Client: The target is ribonuclease VapC: MSMLTYVDSSVLVRSYLADEPRHAVARGLIEGRSLLVTSTLALLEASSALVRAARTRHVGDVDTLLAKLYEDVSPTGPVALIRADTLDTENTARVLVRRFGIRAVDALHLAIADLAARPLARSGERVGFASHDDAQRAAAADLGFVAV

The starting minibinder is: MTEEEQWEENKKAIKAYIRELAFGTLTVEELAKLFVKDIKAMGSYSAANIMLRQIELKVVHVLKHGKPTFLTAEEFEELLKKIRKEVQKVKDAE

Structure prediction before any mutation:
């Protein structure tokens, strides 16, 4: 039985930066067999992180890094883009912040996964949440996601 | 062929099919025939279901983020109904 996994920005970004800890794990997820979705929020965060990394570190040129990101989230890429209603996302994220004490942006990703990724799962399909942040992973597990 | 080599071939087929969905000029009938051909080559419900799920996720992606396609939303749903029937036949035969 397949699993549909929401990819948090922390994992998405690391998959492009070879000098990052856990780069190989993150890249392996993107190139593997999992059904993957991420949000337009994660795309924005990843774009920002890659631009900053290219300007401050010797990790590659910015246009090459961004081209690979955009290819991966393109219609023919391994990661499908989703979005949730902005107000619903913010309202849900505020509840999650109060419940788990996590950072606002981490709660926004959980909210989008709950509102827009979980409904895409077919009967019997599990829904994963891929993150390298321990607090976010714990919150995801409490919400019934498989922590990836 | 190893399981890993088969998966790499399946990924190529999925990518080609998604390209036809996003950028091609094929009719619903022609796209359905390509799907049937590809699932016969895969030979298992597990592989056919993965291809179906990838197509379903990319239909969501294309409809929400793509330029106008040659297929309408109704035509996409018609295609998905045909593909789901074919995958169900593979499941029932196992």

Consultant: All structures and binding outcomes here are computed predictions rather than measurements.

Client: If L57W were made in the binder's third helix, would predicted binding suffer?

Consultant: The starting design has no reliable pose on the target, so Leu57's partners are unknown. Yes, predicted binding suffers. The variant cannot be placed reliably either, which leaves the cause open. The start remains the parent, the best design so far and the one that receives each change.

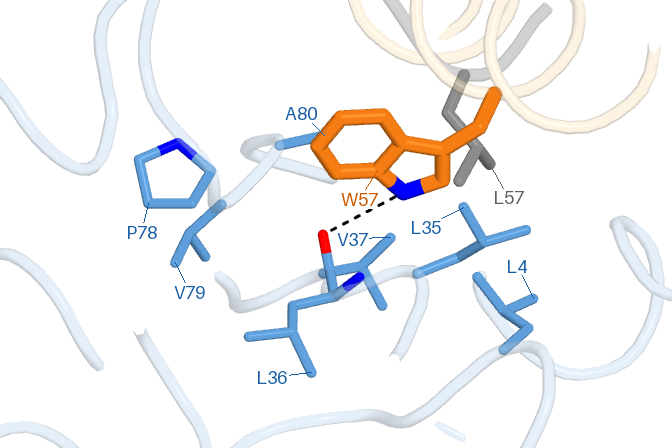
L57W is shown with the old side chain gray, the new one orange and target residues blue, including Leu4, Leu35 and Val37. Dashes in these pictures mark polar contacts in a single prediction; the discussion ignores those that don't recur across predictions.

Client: Any predicted binding benefit from H61Q, in the same helix?

Consultant: His61's contacts are also unknown. No benefit is predicted, and no harm. Glutamine leaves the pose unsettled, and the parent keeps histidine.

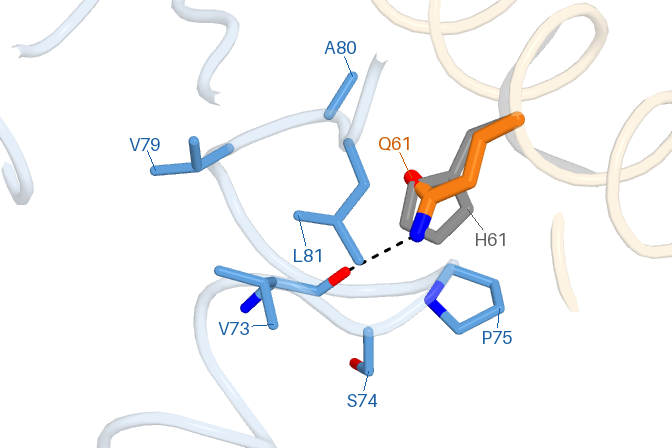
H61Q is shown with target residues including Ser74, Pro75, Ala80 and Leu81.

Client: Does A22R, in the first helix, reduce the binder's modelled hold on the target?

Consultant: Ala22 has no assignable partner. Yes, the modelled hold is reduced. Arginine adds length and charge, but without a dependable pose neither can be blamed.

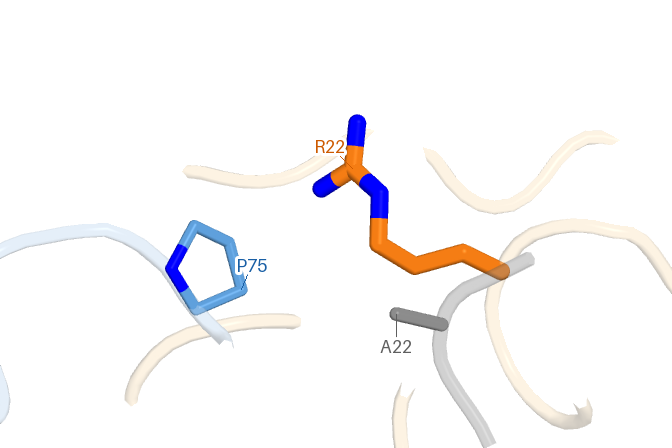
A22R is shown with target Pro75.

Client: True or false: R53S, in the third helix, boosts predicted affinity.

Consultant: What Arg53 touches in this parent is uncertain. False; predicted affinity goes down. Serine gives up a long, positive side chain, though the still uncertain pose cannot show why that matters.

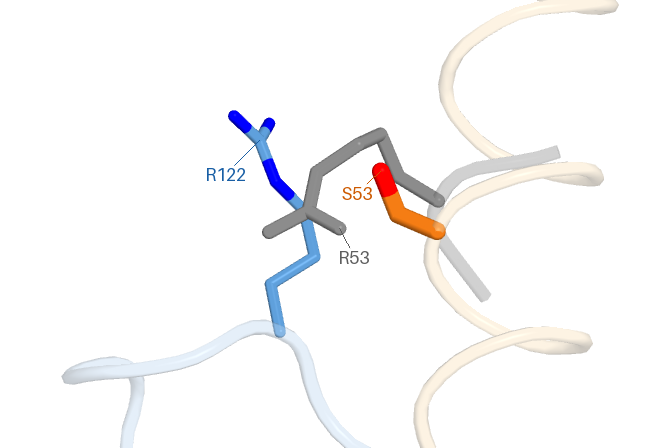
R53S is shown with target Arg122, the old binder overlaid on the new pose.

Client: True or false: a variant with W7F and A22F in the first helix, plus K67L in a loop, is predicted to bind less tightly than the parent.

Consultant: None of the old residues has trustworthy contacts. True, it is predicted to bind less tightly. Its placement stays unresolved, and no single change can be held responsible.

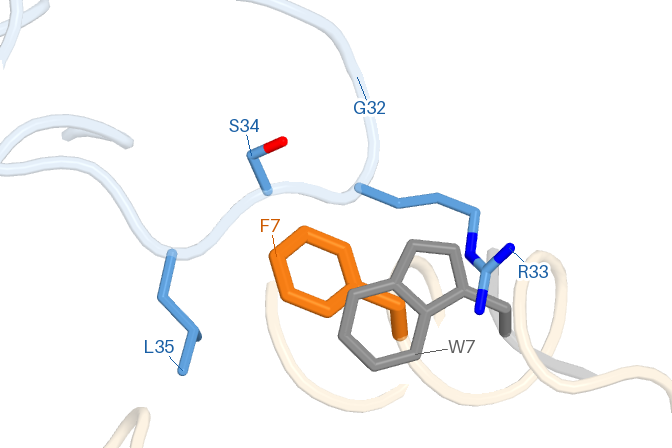
W7F is shown with target Gly32, Arg33, Ser34 and Leu35, the old binder overlaid on the new pose.

Client: How does computed binding shift, if at all, with K15R and I18V in the first helix and L57E in the third?

Consultant: Again the original partners are unknown. Computed binding shifts downward. No clear pose emerges, and the effect of putting a charge at position 57 cannot be separated from the two milder changes.

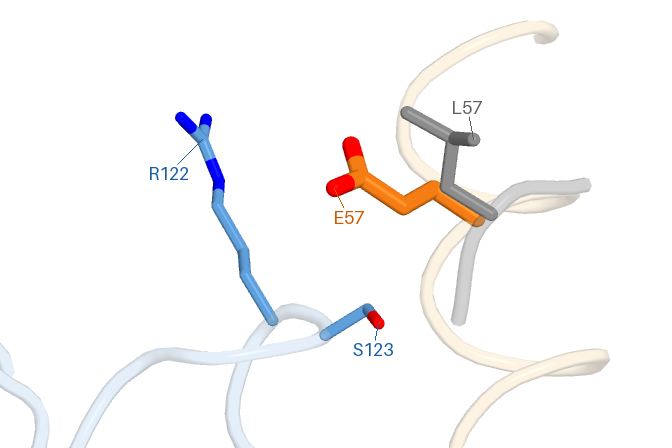
L57E is shown with target Arg122 and Ser123, the old binder overlaid on the new pose.

Client: If L57T were made alone, would predicted binding suffer?

Consultant: Leu57 still has no defined partners. Yes, predicted binding suffers, and the pose remains doubtful. Since both bulky tryptophan and small, polar threonine do worse, the position may prefer leucine's size and nonpolar character.

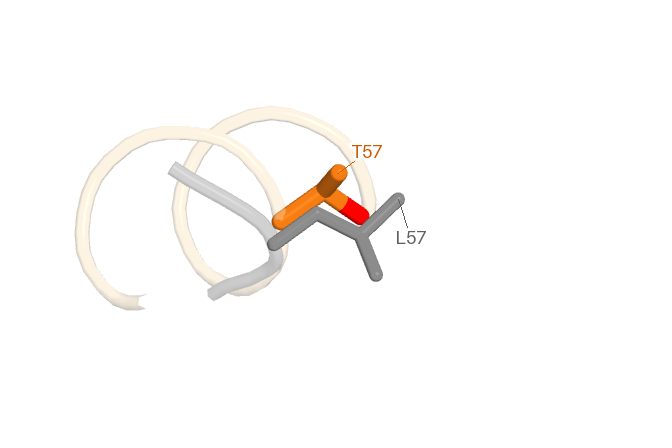
L57T is shown with the old binder overlaid on the new pose and no target residue near enough to draw.

Client: Any expected binding benefit from H65W, in the third helix?

Consultant: His65 cannot be placed against the target with confidence. Neither benefit nor harm is expected. The larger ring does not settle the pose, so the start is still the parent.

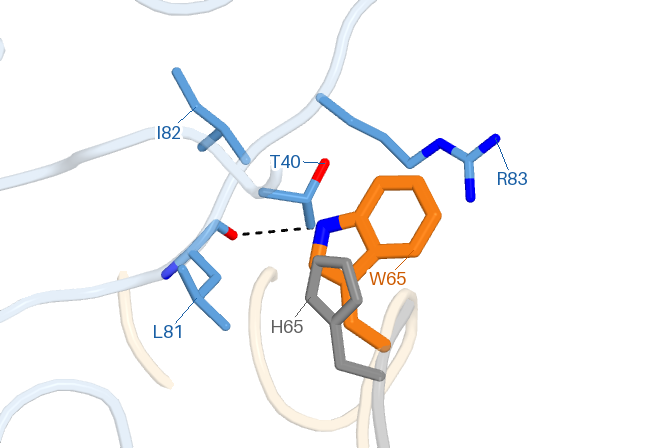
H65W is shown with target Thr40, Leu81, Ile82 and Arg83.

Client: Does K64Q, next door, reduce the modelled hold?

Consultant: Lys64's contacts are likewise undefined. No, the modelled hold becomes far firmer. A credible pose appears, with Gln64 hydrogen bonding to target Arg83 through links that involve the backbone of each. Lysine's positive charge probably repels that arginine, whereas neutral glutamine can sit beside it. This variant becomes the parent.

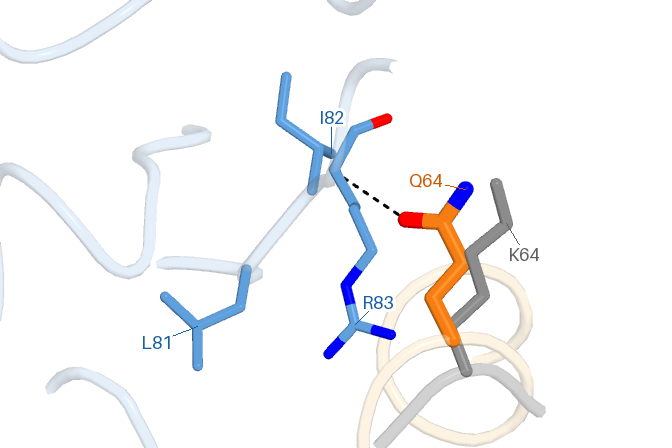
K64Q is shown with target Leu81, Ile82 and Arg83.

Client: True or false: E3D, in the first helix, boosts predicted affinity.

Consultant: Glu3 hydrogen bonds through its backbone to target Arg33. False; predicted affinity stays about level. Asp3 keeps that bond, which presumably depends little on side-chain length. The parent retains Glu3.

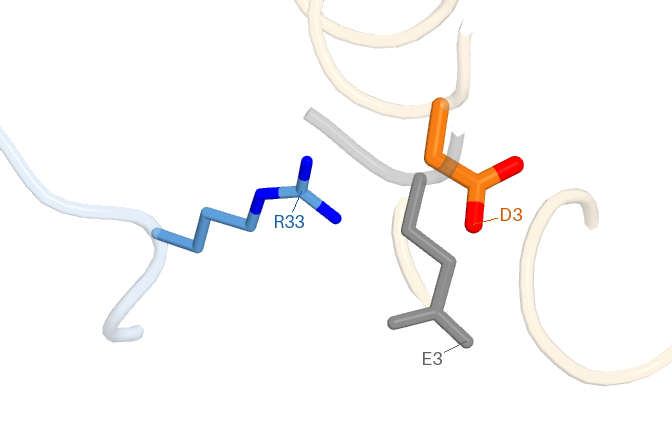
E3D is shown with target Arg33.

Client: True or false: the E56D variant is predicted to bind less tightly than the parent.

Consultant: Glu56, in the third helix, forms a salt bridge with target Arg122. True, it is predicted to bind far less tightly, and the pose becomes unreliable. Aspartate has the same charge but is one carbon shorter, so reach seems essential here.

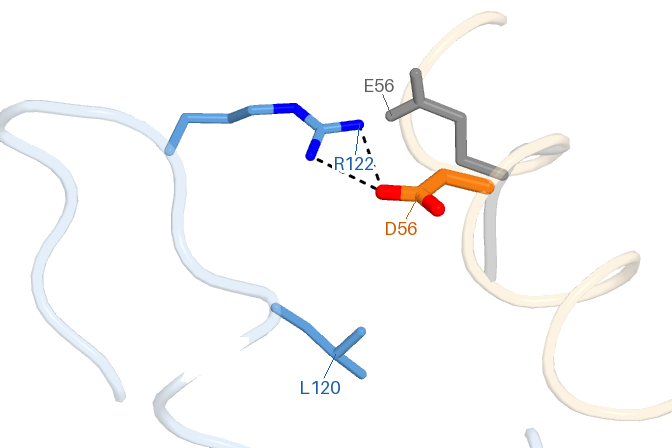
E56D is shown with target Leu120 and Arg122.

Client: How does computed binding shift, if at all, with K58Y, H61F and H65M together in the third helix?

Consultant: Lys58 hydrogen bonds to the target backbone at Ser74, Gly77 and Val79, and lies against Pro75 and Ala80. His61 and His65 both bond to the backbone of target Leu81, and between them cover Ser74, Pro75 and Ala80 through Arg83. Computed binding shifts sharply downward, with no dependable pose left. Losing those hydrogen bonds is a likely cause, though each change's share is unknown.

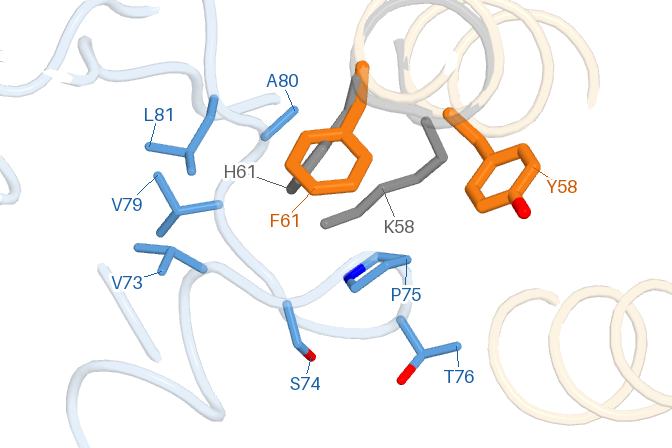
H61F and K58Y are shown with target residues including Ser74, Pro75, Val79 and Leu81.

Client: If I18L were made in the first helix, would predicted binding suffer?

Consultant: Ile18 rests against target Pro75 and Thr76. No, predicted binding actually improves greatly. Leu18 keeps only the Thr76 contact, while binder Trp7 gains a hydrogen bond to the backbone of target Glu31. Leucine's different branching may let the helix settle better, but the contacts hardly explain so large a gain. I18L is carried forward.

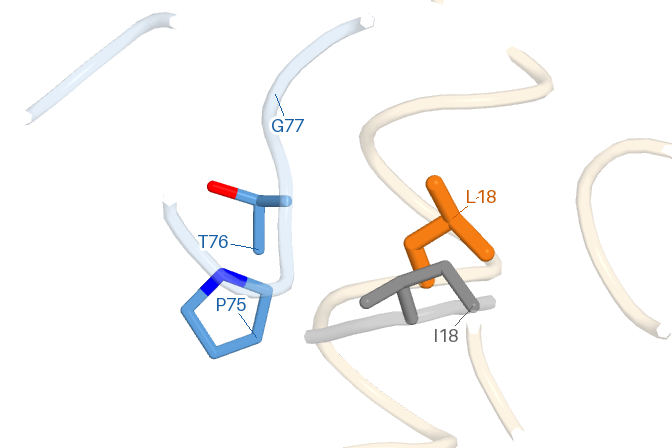
I18L is shown with target Pro75, Thr76 and Gly77.

Client: Any predicted binding benefit from F23I, further along that helix?

Consultant: Phe23 lies against target Pro75 and Thr76. None; the change is a large predicted liability. Ile23 makes no lasting target contact. Binder Trp7 and Lys11 lose their bonds to target Glu31, and Trp7 trades target Gly32 for Ser34, while binder Glu3 and Glu4 gain contacts with target Arg33. The aromatic ring probably anchors the helix in a way isoleucine cannot, and Phe23 stays.

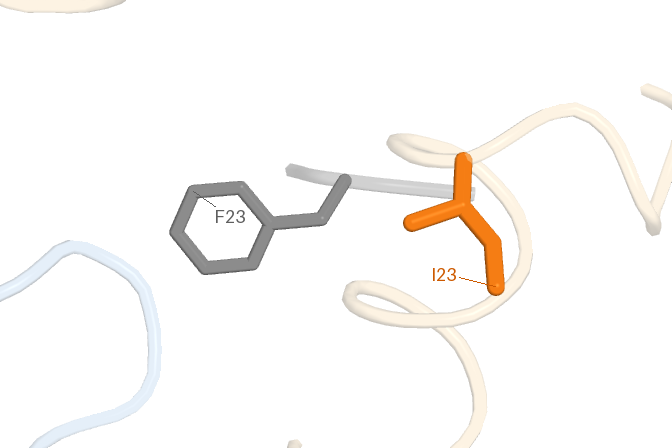
F23I is shown with the old binder overlaid on the new pose and no target residue within drawing range.

Client: Does I50F, in the third helix, reduce the modelled hold?

Consultant: Ile50 touches only target Arg33. No, the modelled hold becomes firmer. Phe50 spreads across target Arg33, Ser34 and Leu35, and binder Glu3 gains a salt bridge to Arg33, although binder Trp7 loses its bond to target Glu31. The broader ring likely covers this surface better. I50F joins the parent.

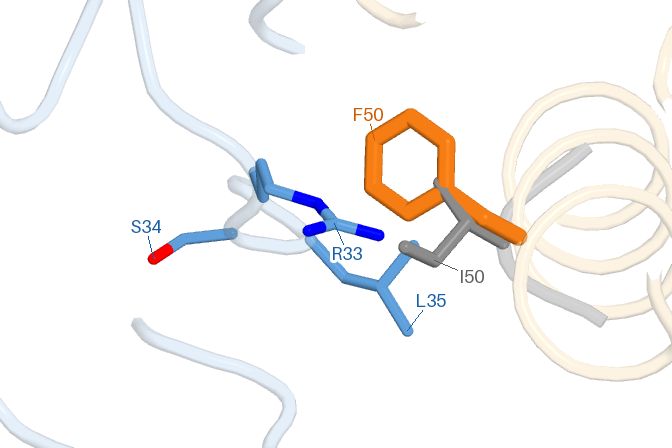
I50F is shown with target Arg33, Ser34 and Leu35.

Client: True or false: combining E3D, A22F and K67I boosts predicted affinity.

Consultant: Glu3 pairs with target Arg33, Ala22 only grazes target Pro75, and Lys67 has no consistent partner. True, predicted affinity goes up, and all three are kept. Asp3 preserves the salt bridge. Binder Phe22, Ile67 and Val62 now gather around Pro75 as His61 loses touch with it, and binder Val60 meets target Leu120. Nonpolar cover for the proline plausibly helps, but no change earns the credit alone; A22F is also part of the earlier combination that fares worse.

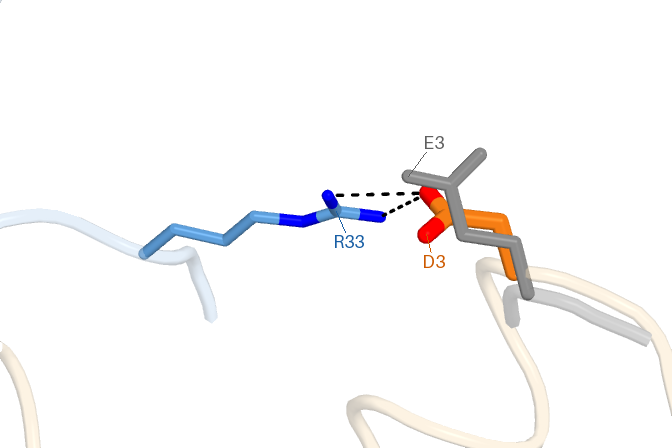
E3D is shown beside target Arg33.

Client: True or false: the F50H variant is predicted to bind less tightly than this parent.

Consultant: Phe50 spans target Arg33, Ser34 and Leu35. False; predicted binding is roughly equal. His50 touches only Arg33 but hydrogen bonds to its backbone. Binder Trp7 regains contacts with target Glu31 and Gly32, while binder Asp3 loses its salt bridge. The gains and losses appear to cancel, and the parent keeps Phe50.

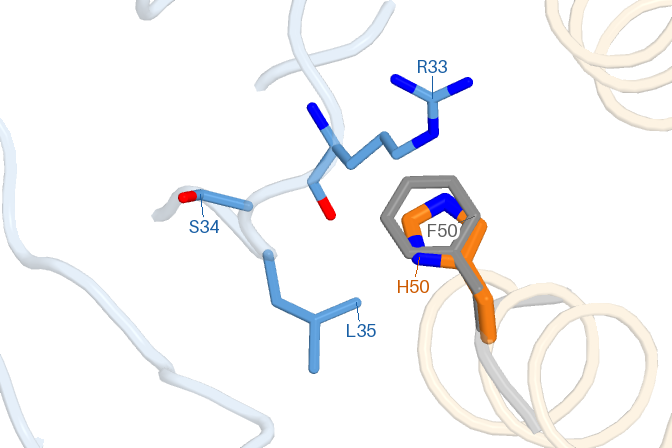
F50H is shown with target Arg33, Ser34 and Leu35.

Client: How does computed binding shift, if at all, with R84Q in the fourth helix?

Consultant: Binder Arg84 sits near target Arg122, another positive charge. Computed binding doesn't shift appreciably. Gln84 has no persistent target contact, so any repulsion it relieves is probably minor. The change is not kept.

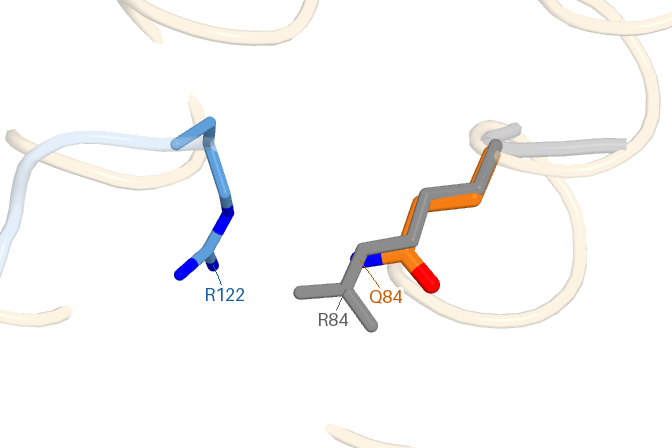
R84Q is shown with target Arg122.

Client: Which design comes out best overall?

Consultant: The one carrying E3D, I18L, A22F, I50F, K64Q and K67I. It has a confidently modelled interface and is predicted to bind far better than the start: MTDEEQWEENKKAIKAYLRELFFGTLTVEELAKLFVKDIKAMGSYSAANFMLRQIELKVVHVLQHGIPTFLTAEEFEELLKKIRKEVQKVKDAE

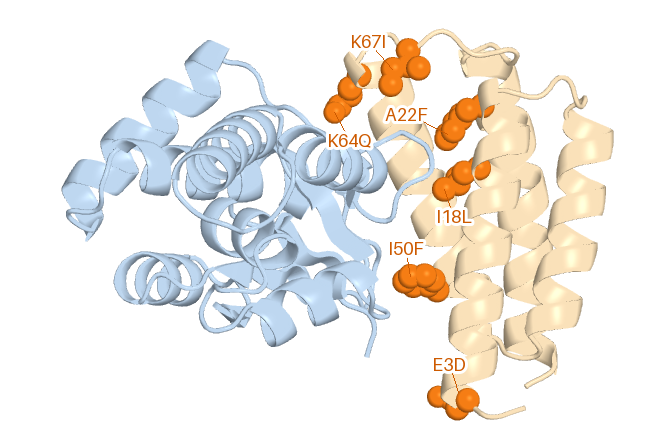
The whole final complex is shown with the target pale blue, the binder pale orange and side chains that differ from the start as orange spheres.

Client: What does this target want from a binder?

Consultant: The predictions favor a third helix that satisfies the target's exposed backbone, using Lys58 at the target loop around Gly77, His61 at target Leu81 and neutral Gln64 at target Arg83. They also favor an acid as long as Glu56 to reach target Arg122, and in the best model binder Arg53 pairs with target Glu125.

For packing, they favor binder Leu57 against target Leu4, Leu35, Val37 and Leu120, and a ring at binder position 50, either phenylalanine or histidine, beside target Arg33. Target Pro75 and Thr76 suit nonpolar cover from binder Leu18 and Phe23, with Phe22 and Ile67 supported only as part of a combination.

They disfavor lysine at binder position 64, a shorter acid at 56, isoleucine at 18 or 23, serine at 53, arginine at 22, tryptophan or threonine at 57, and replacing the polar side chains at 58, 61 and 65 together.